Designing a minibinder against ribonuclease VapC

The starting design is a 94-residue minibinder that lays two helices and the loop between them against ribonuclease VapC from Neisseriaceae. All structures and outcomes described here are computed rather than measured, so real binding may differ.

Target sequence: MKYLLDTNTISHIFKKNPIATAHLVNQPREHIAVSSVAFAEICYGLAKKPEATTLQRTAQLFFQQVQILPFNQDIAQSYGTFRAHLEKTGKNLSPLDMMIAAHADSLGLILVSNDQAFHQIDGLQVVDWTIAV

Starting binder: QKAIEEKFEEAYEEALKEARKKGKKANEEKKKQYKWIYKIVYIFYFTFDDGDGDDDEDDDDIYYFFEQLEKFTSDSHKDLIKYIFEYVMDIRNQ

Backbone model:
Amino acid sequence: MKYLLDTNTISHIFKKNPIATAHLVNQPREHIAVSSVAFAEICYGLAKKPEATTLQRTAQLFFQQVQILPFNQDIAQSYGTFRAHLEKTGKNLSPLDMMIAAHADSLGLILVSNDQAFHQIDGLQVVDWTIAV
Amino acid sequence: QKAIEEKFEEAYEEALKEARKKGKKANEEKKKQYKWIYKIVYIFYFTFDDGDGDDDEDDDDIYYFFEQLEKFTSDSHKDLIKYIFEYVMDIRNQ
Repeated sequence: MKYLLDTNTISHIFKKNPIATAHLVNQPREHIAVSSVAFAEICYGLAKKPEATTLQRTAQLFFQQVQILPFNQDIAQSYGTFRAHLEKTGKNLSPLDMMIAAHADSLGLILVSNDQAFHQIDGLQVVDWTIAV
Repeated sequence: QKAIEEKFEEAYEEALKEARKKGKKANEEKKKQYKWIYKIVYIFYFTFDDGDGDDDEDDDDIYYFFEQLEKFTSDSHKDLIKYIFEYVMDIRNQ
């Protein structure tokens, strides 16, 4: 495991962004992970659009290929400390984004995101797969 | 859809066979990487061929996608992507 994909990066891949796709296929499959939190967000988006049968199938096929990492008890404990520190220092991210960031940080993974808000988090490695190599 | 999936699996096997003929010994890591690339390319082929009755309007989009994918993918994978794309486009034009 090396990379944890955020929800927006997965959406770019689903929309056939060729730069994001090239980054993905340049990596060994075993380096690619998705938080169960990001997976839940995708599942919610799909549930809102039952008529999007092509998108439903794309997601089904994609998630068969990558690991979905559980937001387990150890990650949840780390998230609590992580969030309390961020709020104490005035950093403002959504709770779901804080969960995904804490998940990456707890496991020493690189977060893949084009959201600049994650750069507020000291010590978190963030890369943007919407930018060409 | 099912017949196309079988053609994709055949394209993957042919790409491995051609690599072996050129003296490139496929180890387990390289086989895994080729299968990964094949699966990703297959996902995007499936999303272009959604069966909405659109007569080849998407062909320019699929050419652009594969051109960009080949451009930005590492040199060791470009031949595989090109082979899969040519095979896919041959099927679409039949």

On the binder's first helix, Gln33 and Trp36 hydrogen-bond to the target's backbone, while Ile40, Ile43 and Phe44 meet a largely nonpolar surface. On the second, Phe65, Gln68, Leu69 and Phe72 lie along the stretch from target Pro18 to Ala22. Each variant makes swaps in the working design, the best binder so far, and is compared with it.

What is the expected effect of Phe44Leu, Tyr45Phe and Ser74Lys on the starting design?

Result: Predicted binding improves greatly. Leu44 gives up target Thr21 but still touches target Ile13 and Lys16, adding a hydrogen bond from its backbone to that lysine. Phe45 reaches the same lysine, and Lys74 adds packing and another hydrogen bond at target Asn26. Any of the three could be responsible, and all enter the working design.

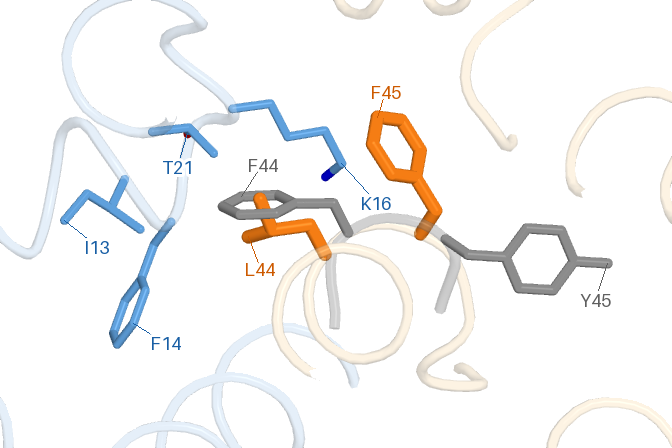
Phe44Leu and Tyr45Phe near target Ile13, Lys16 and Thr21, with old side chains gray, new ones orange and target residues blue. In every panel, a dashed line is a polar contact in that particular model; the text goes by what most predictions agree on, which may be fewer bonds.

Do Gln33Lys, Trp36Arg and Asp50Asn damage binding?

Result: They do; modelled binding suffers badly. Positions 33 and 36 lose their hydrogen bonds to the backbone of target Leu24, Val25 and Gln27. Arg36 bonds to the backbone of target Gln65 instead, but probably makes a poor substitute for a broad ring against target Leu24 and Val25. Position 50 has no lasting contact either way.

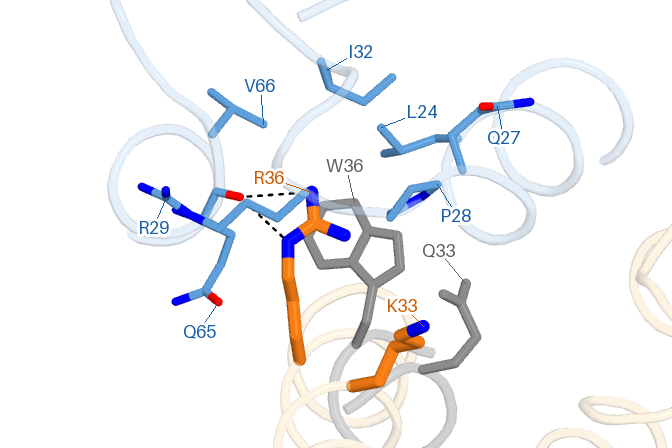
Trp36Arg and Gln33Lys beside target Leu24, Gln27, Arg29 and Gln65.

Do Gln33Asn and Phe65Leu leave affinity intact?

Result: No, predicted affinity drops sharply. Asn33, one carbon shorter, seems unable to reach the target backbone. Leu65 keeps only target Pro18, whereas the ring also covered target Lys16 and Thr21.

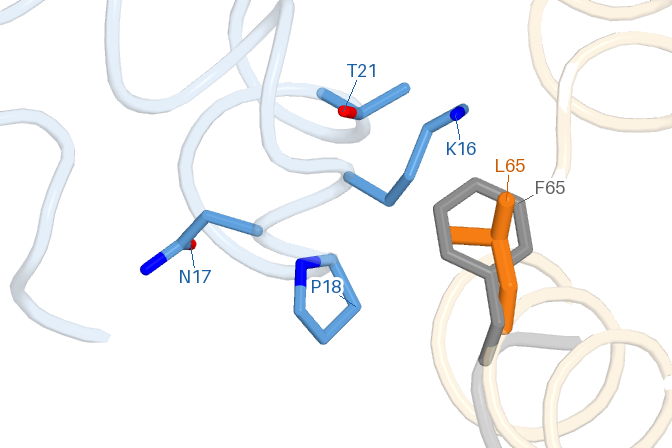
Phe65Leu beside target Lys16, Pro18 and Thr21.

Are Phe65Tyr and Thr73His deleterious to binding?

Result: Yes, strongly so in the prediction. Tyr65 loses target Thr21. His73 gains a hydrogen bond to target Asn26, but binder Lys74 loses its own bonds there, suggesting that the histidine disturbs its neighbour.

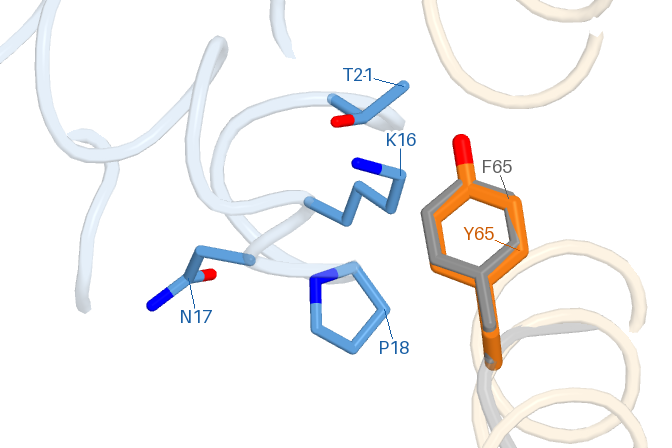
Phe65Tyr beside target Lys16, Pro18 and Thr21.

Are Phe48Tyr and Lys74Tyr a help, a hindrance or neither?

Result: Neither, as computed, so they are not kept. Tyr48 picks up target Thr54. Tyr74 still rests on target Asn26 and bonds to it through the binder's backbone, so the extra bond made by the lysine side chain may be dispensable.

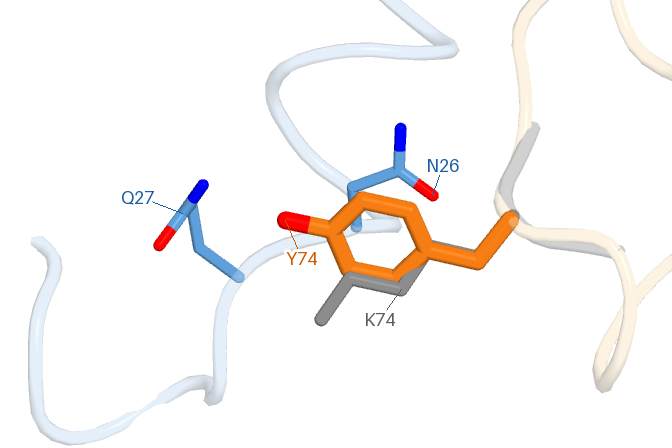
Lys74Tyr beside target Asn26 and Gln27.

How is a variant with Asp49Glu and Glu57Leu expected to bind?

Result: Likely comparably to the working design, which stays. The longer Glu49 forms a salt bridge with target Arg57, while Leu57 still touches target Lys16 but cannot pair with its charge. One salt bridge may offset the other.

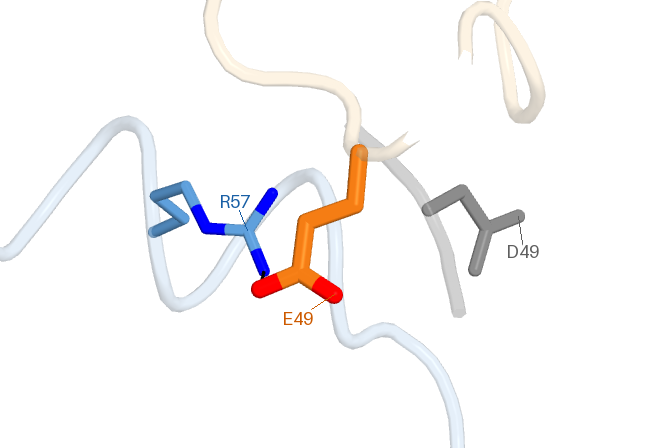
Asp49Glu beside target Arg57, with the old binder laid onto the new pose.

Do Thr47Gln, Phe65Val and Thr73Ser harm binding?

Result: They do; predicted binding is much weaker. Gln47 preserves the threonine's contacts, and position 73 remains marginal. The small Val65 only grazes target Lys16 and Pro18 and misses target Thr21, making the lost ring the likeliest cause.

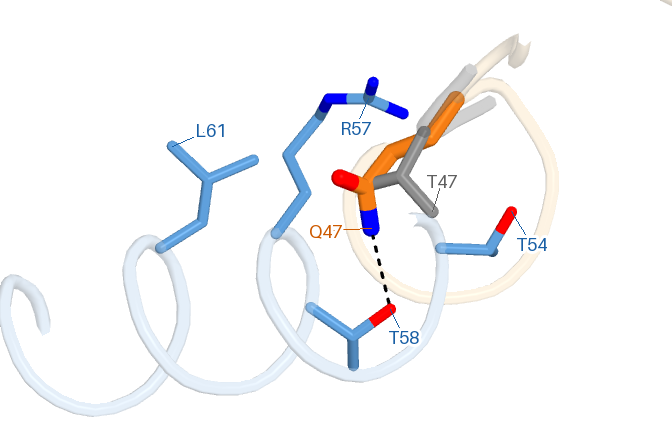
Thr47Gln beside target Thr54, Arg57, Thr58 and Leu61.

Is affinity preserved with Phe48Ile, Asp49Glu and Tyr64Asn?

Result: Yes, computed affinity is about the same, and the working design stays. None of the replaced residues had a firm hold on the target. A new hydrogen bond from the backbone of Glu49 to target Thr54 brings no evident net gain.

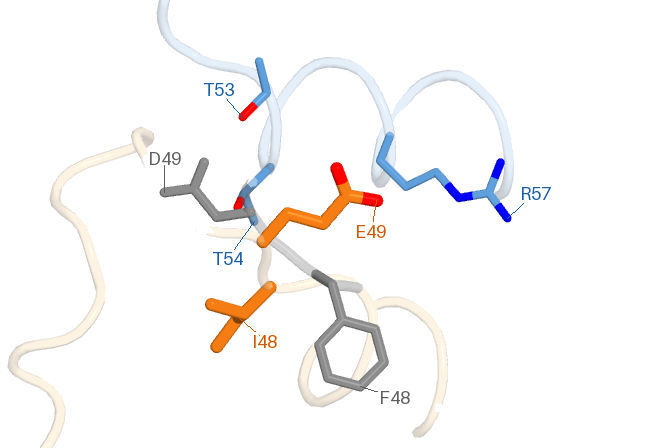
Asp49Glu and Phe48Ile beside target Thr53, Thr54 and Arg57.

Are Leu44Gly, Glu57Asp and Lys74Arg detrimental?

Result: Yes, modelled binding weakens. Asp57 keeps the salt bridge to target Lys16, and Arg74 the bonds to target Asn26. Gly44 retains its backbone bond but has no side chain to set against target Ile13 and Lys16. Perhaps for that reason the binder shifts, and its Gln33 loses hold of the target backbone.

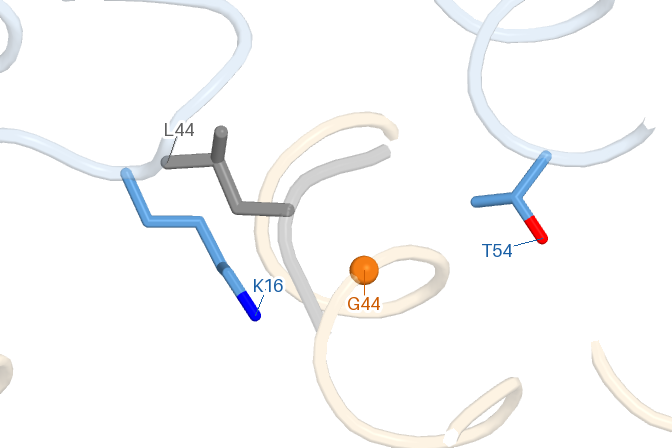
Leu44Gly near target Lys16 and Thr54, with the old binder laid onto the new pose.

What is the verdict on Ile40Leu, Leu44Phe and Glu57His?

Result: A predicted hindrance. Leu40 no longer reaches target Phe62. Phe44 trades target Lys16 for Thr21, and His57 forfeits the salt bridge to that lysine. Binder Thr47 and Phe48 now contact it, apparently without making up the loss.

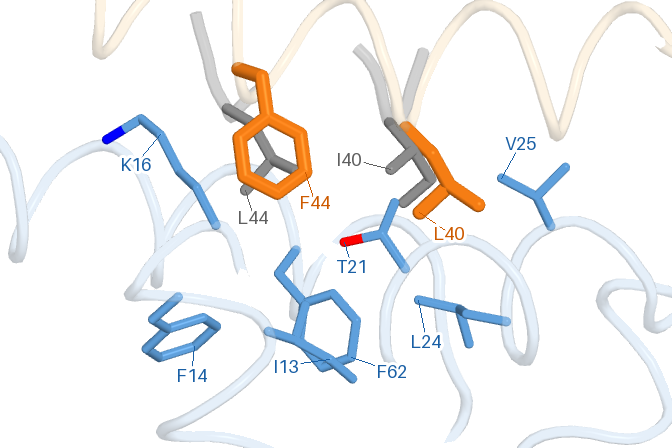
Leu44Phe and Ile40Leu among target Ile13, Lys16, Thr21, Leu24, Val25 and Phe62.

What outcome is expected from Trp36Lys, Leu44Trp and Gln68Phe?

Result: Binding is predicted to be severely impaired. The binder cannot be placed reliably, so there are no new contacts to explain why. Removing the tryptophan from target Leu24 and Val25, or crowding target Ile13 with a new one, could contribute.

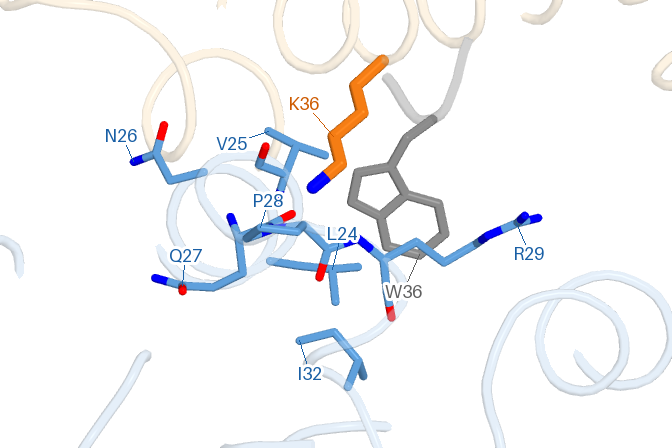
Trp36Lys near target Leu24, Val25, Gln27 and Arg29, with the variant laid onto the earlier pose.

Do Thr47Pro and Thr73Val damage binding?

Result: They don't; predicted binding improves, and both join the working design. Pro47 exchanges a hydrogen bond to target Thr58 for one from its backbone to target Arg57, and its ring may stiffen the loop. Val73 settles against target Ala22, which threonine only brushed, plausibly because a methyl suits that spot better than a hydroxyl.

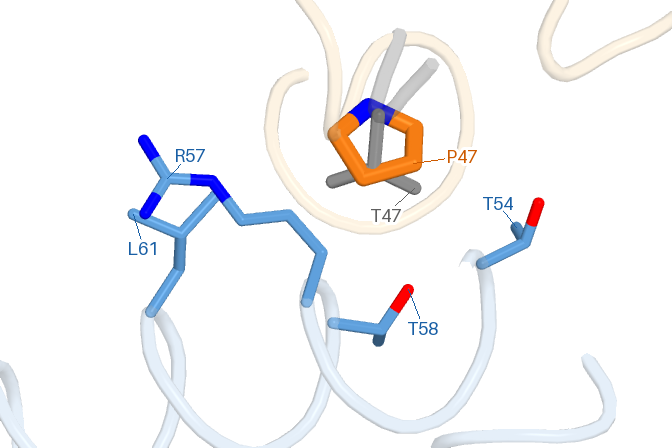
Thr47Pro beside target Thr54, Arg57, Thr58 and Leu61.

Do Trp36Met, Pro47Leu and Lys74Asn leave affinity intact?

Result: No, expected affinity falls steeply. The old residues held target Leu24, Arg57 and Asn26 respectively, so three separate patches are altered at once. No trustworthy arrangement emerges to show which matters most.

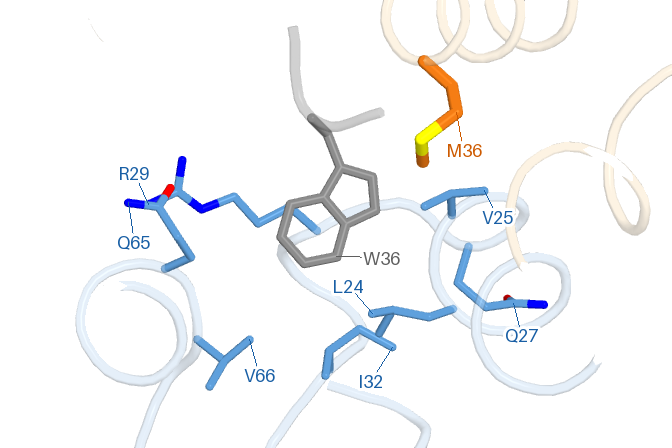
Trp36Met near target Leu24, Arg29 and Val66, with the variant laid onto the earlier pose.

Are Lys32Ala, Leu44Ile and Phe65Leu deleterious?

Result: Yes, computed binding declines. Ala32 removes a salt bridge to target Glu30. Ile44 gains target Phe14 but loses its backbone bond to target Lys16, and leucine at 65 again falls short of target Thr21.

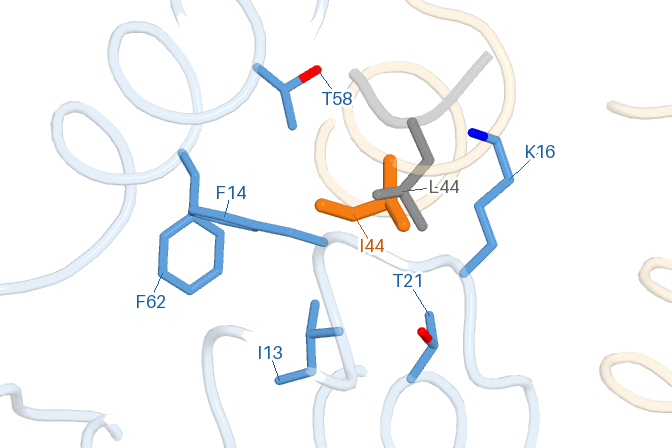
Leu44Ile among target Ile13, Phe14, Lys16 and Thr21.

Do Gln33Trp and Val73Tyr help, hinder or do neither?

Result: They are a major hindrance in the model. Trp33 keeps the bond to the backbone of target Val25 but not of target Gln27. Tyr73 leaves target Ala22 to bond with target Asn26. Both rings may be too bulky for their sites.

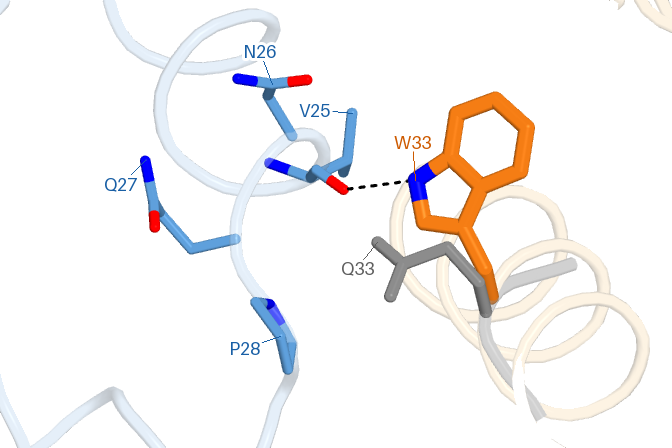
Gln33Trp beside target Val25, Asn26, Gln27 and Pro28.

How are Phe8Arg and Phe72Asn expected to affect binding?

Result: Predicted binding improves, and both swaps are kept. Asn72 leaves target Ile19 and Ala132 for the target's terminal Val133, where its amide can hydrogen-bond to the backbone as a phenyl ring cannot. Its backbone bond to target Asn26 remains. Position 8 has no lasting target contact before or after, so contacts cannot explain any part it plays.

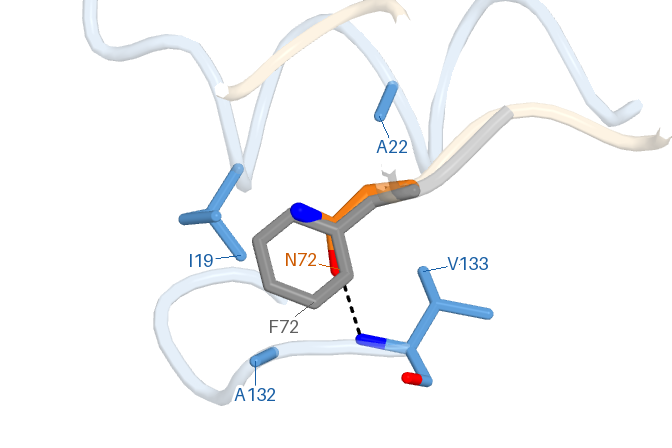
Phe72Asn among target Ile19, Ala22, Ala132 and Val133.

The best design overall carries Phe8Arg, Phe44Leu, Tyr45Phe, Thr47Pro, Phe72Asn, Thr73Val and Ser74Lys, and is predicted to bind far better than the start.

Final binder: QKAIEEKREEAYEEALKEARKKGKKANEEKKKQYKWIYKIVYILFFPFDDGDGDDDEDDDDIYYFFEQLEKNVKDSHKDLIKYIFEYVMDIRNQ

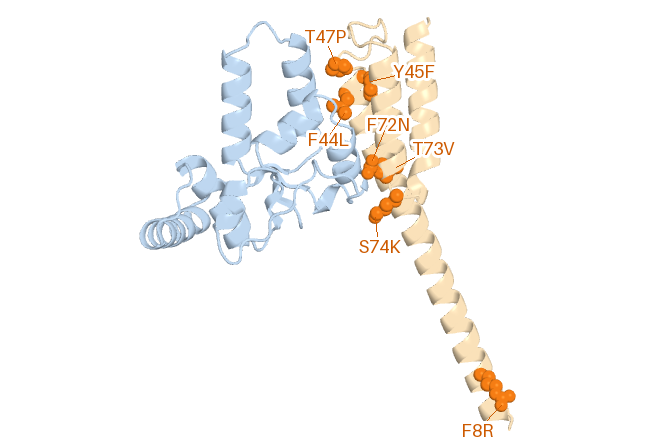
The final complex, with the target pale blue, the binder pale orange and side chains that differ from the start as orange spheres.

What does this target want from a binder? Because swaps always come in groups, each preference is an inference. The predictions favor glutamine at 33 and tryptophan at 36, which bond to the backbone around target Val25 and Gln27 while the ring covers target Leu24. They also favor phenylalanine at 65, spanning target Lys16, Pro18 and Thr21, and isoleucine at 40, reaching target Phe62. At 44 they favor leucine, the only residue tried there that both touches target Ile13 and keeps the backbone bond to target Lys16.

Around this core, the predictions favor phenylalanine at 45, proline at 47, an amide at 72 and a small nonpolar side chain at 73, with position 74 held against target Asn26. Binder positions 48, 49 and 64 appear tolerant. The changes to avoid are replacing binder Gln33, Trp36 or Phe65, even with close relatives, putting glycine, isoleucine or an aromatic ring at 44, and placing a ring at 73.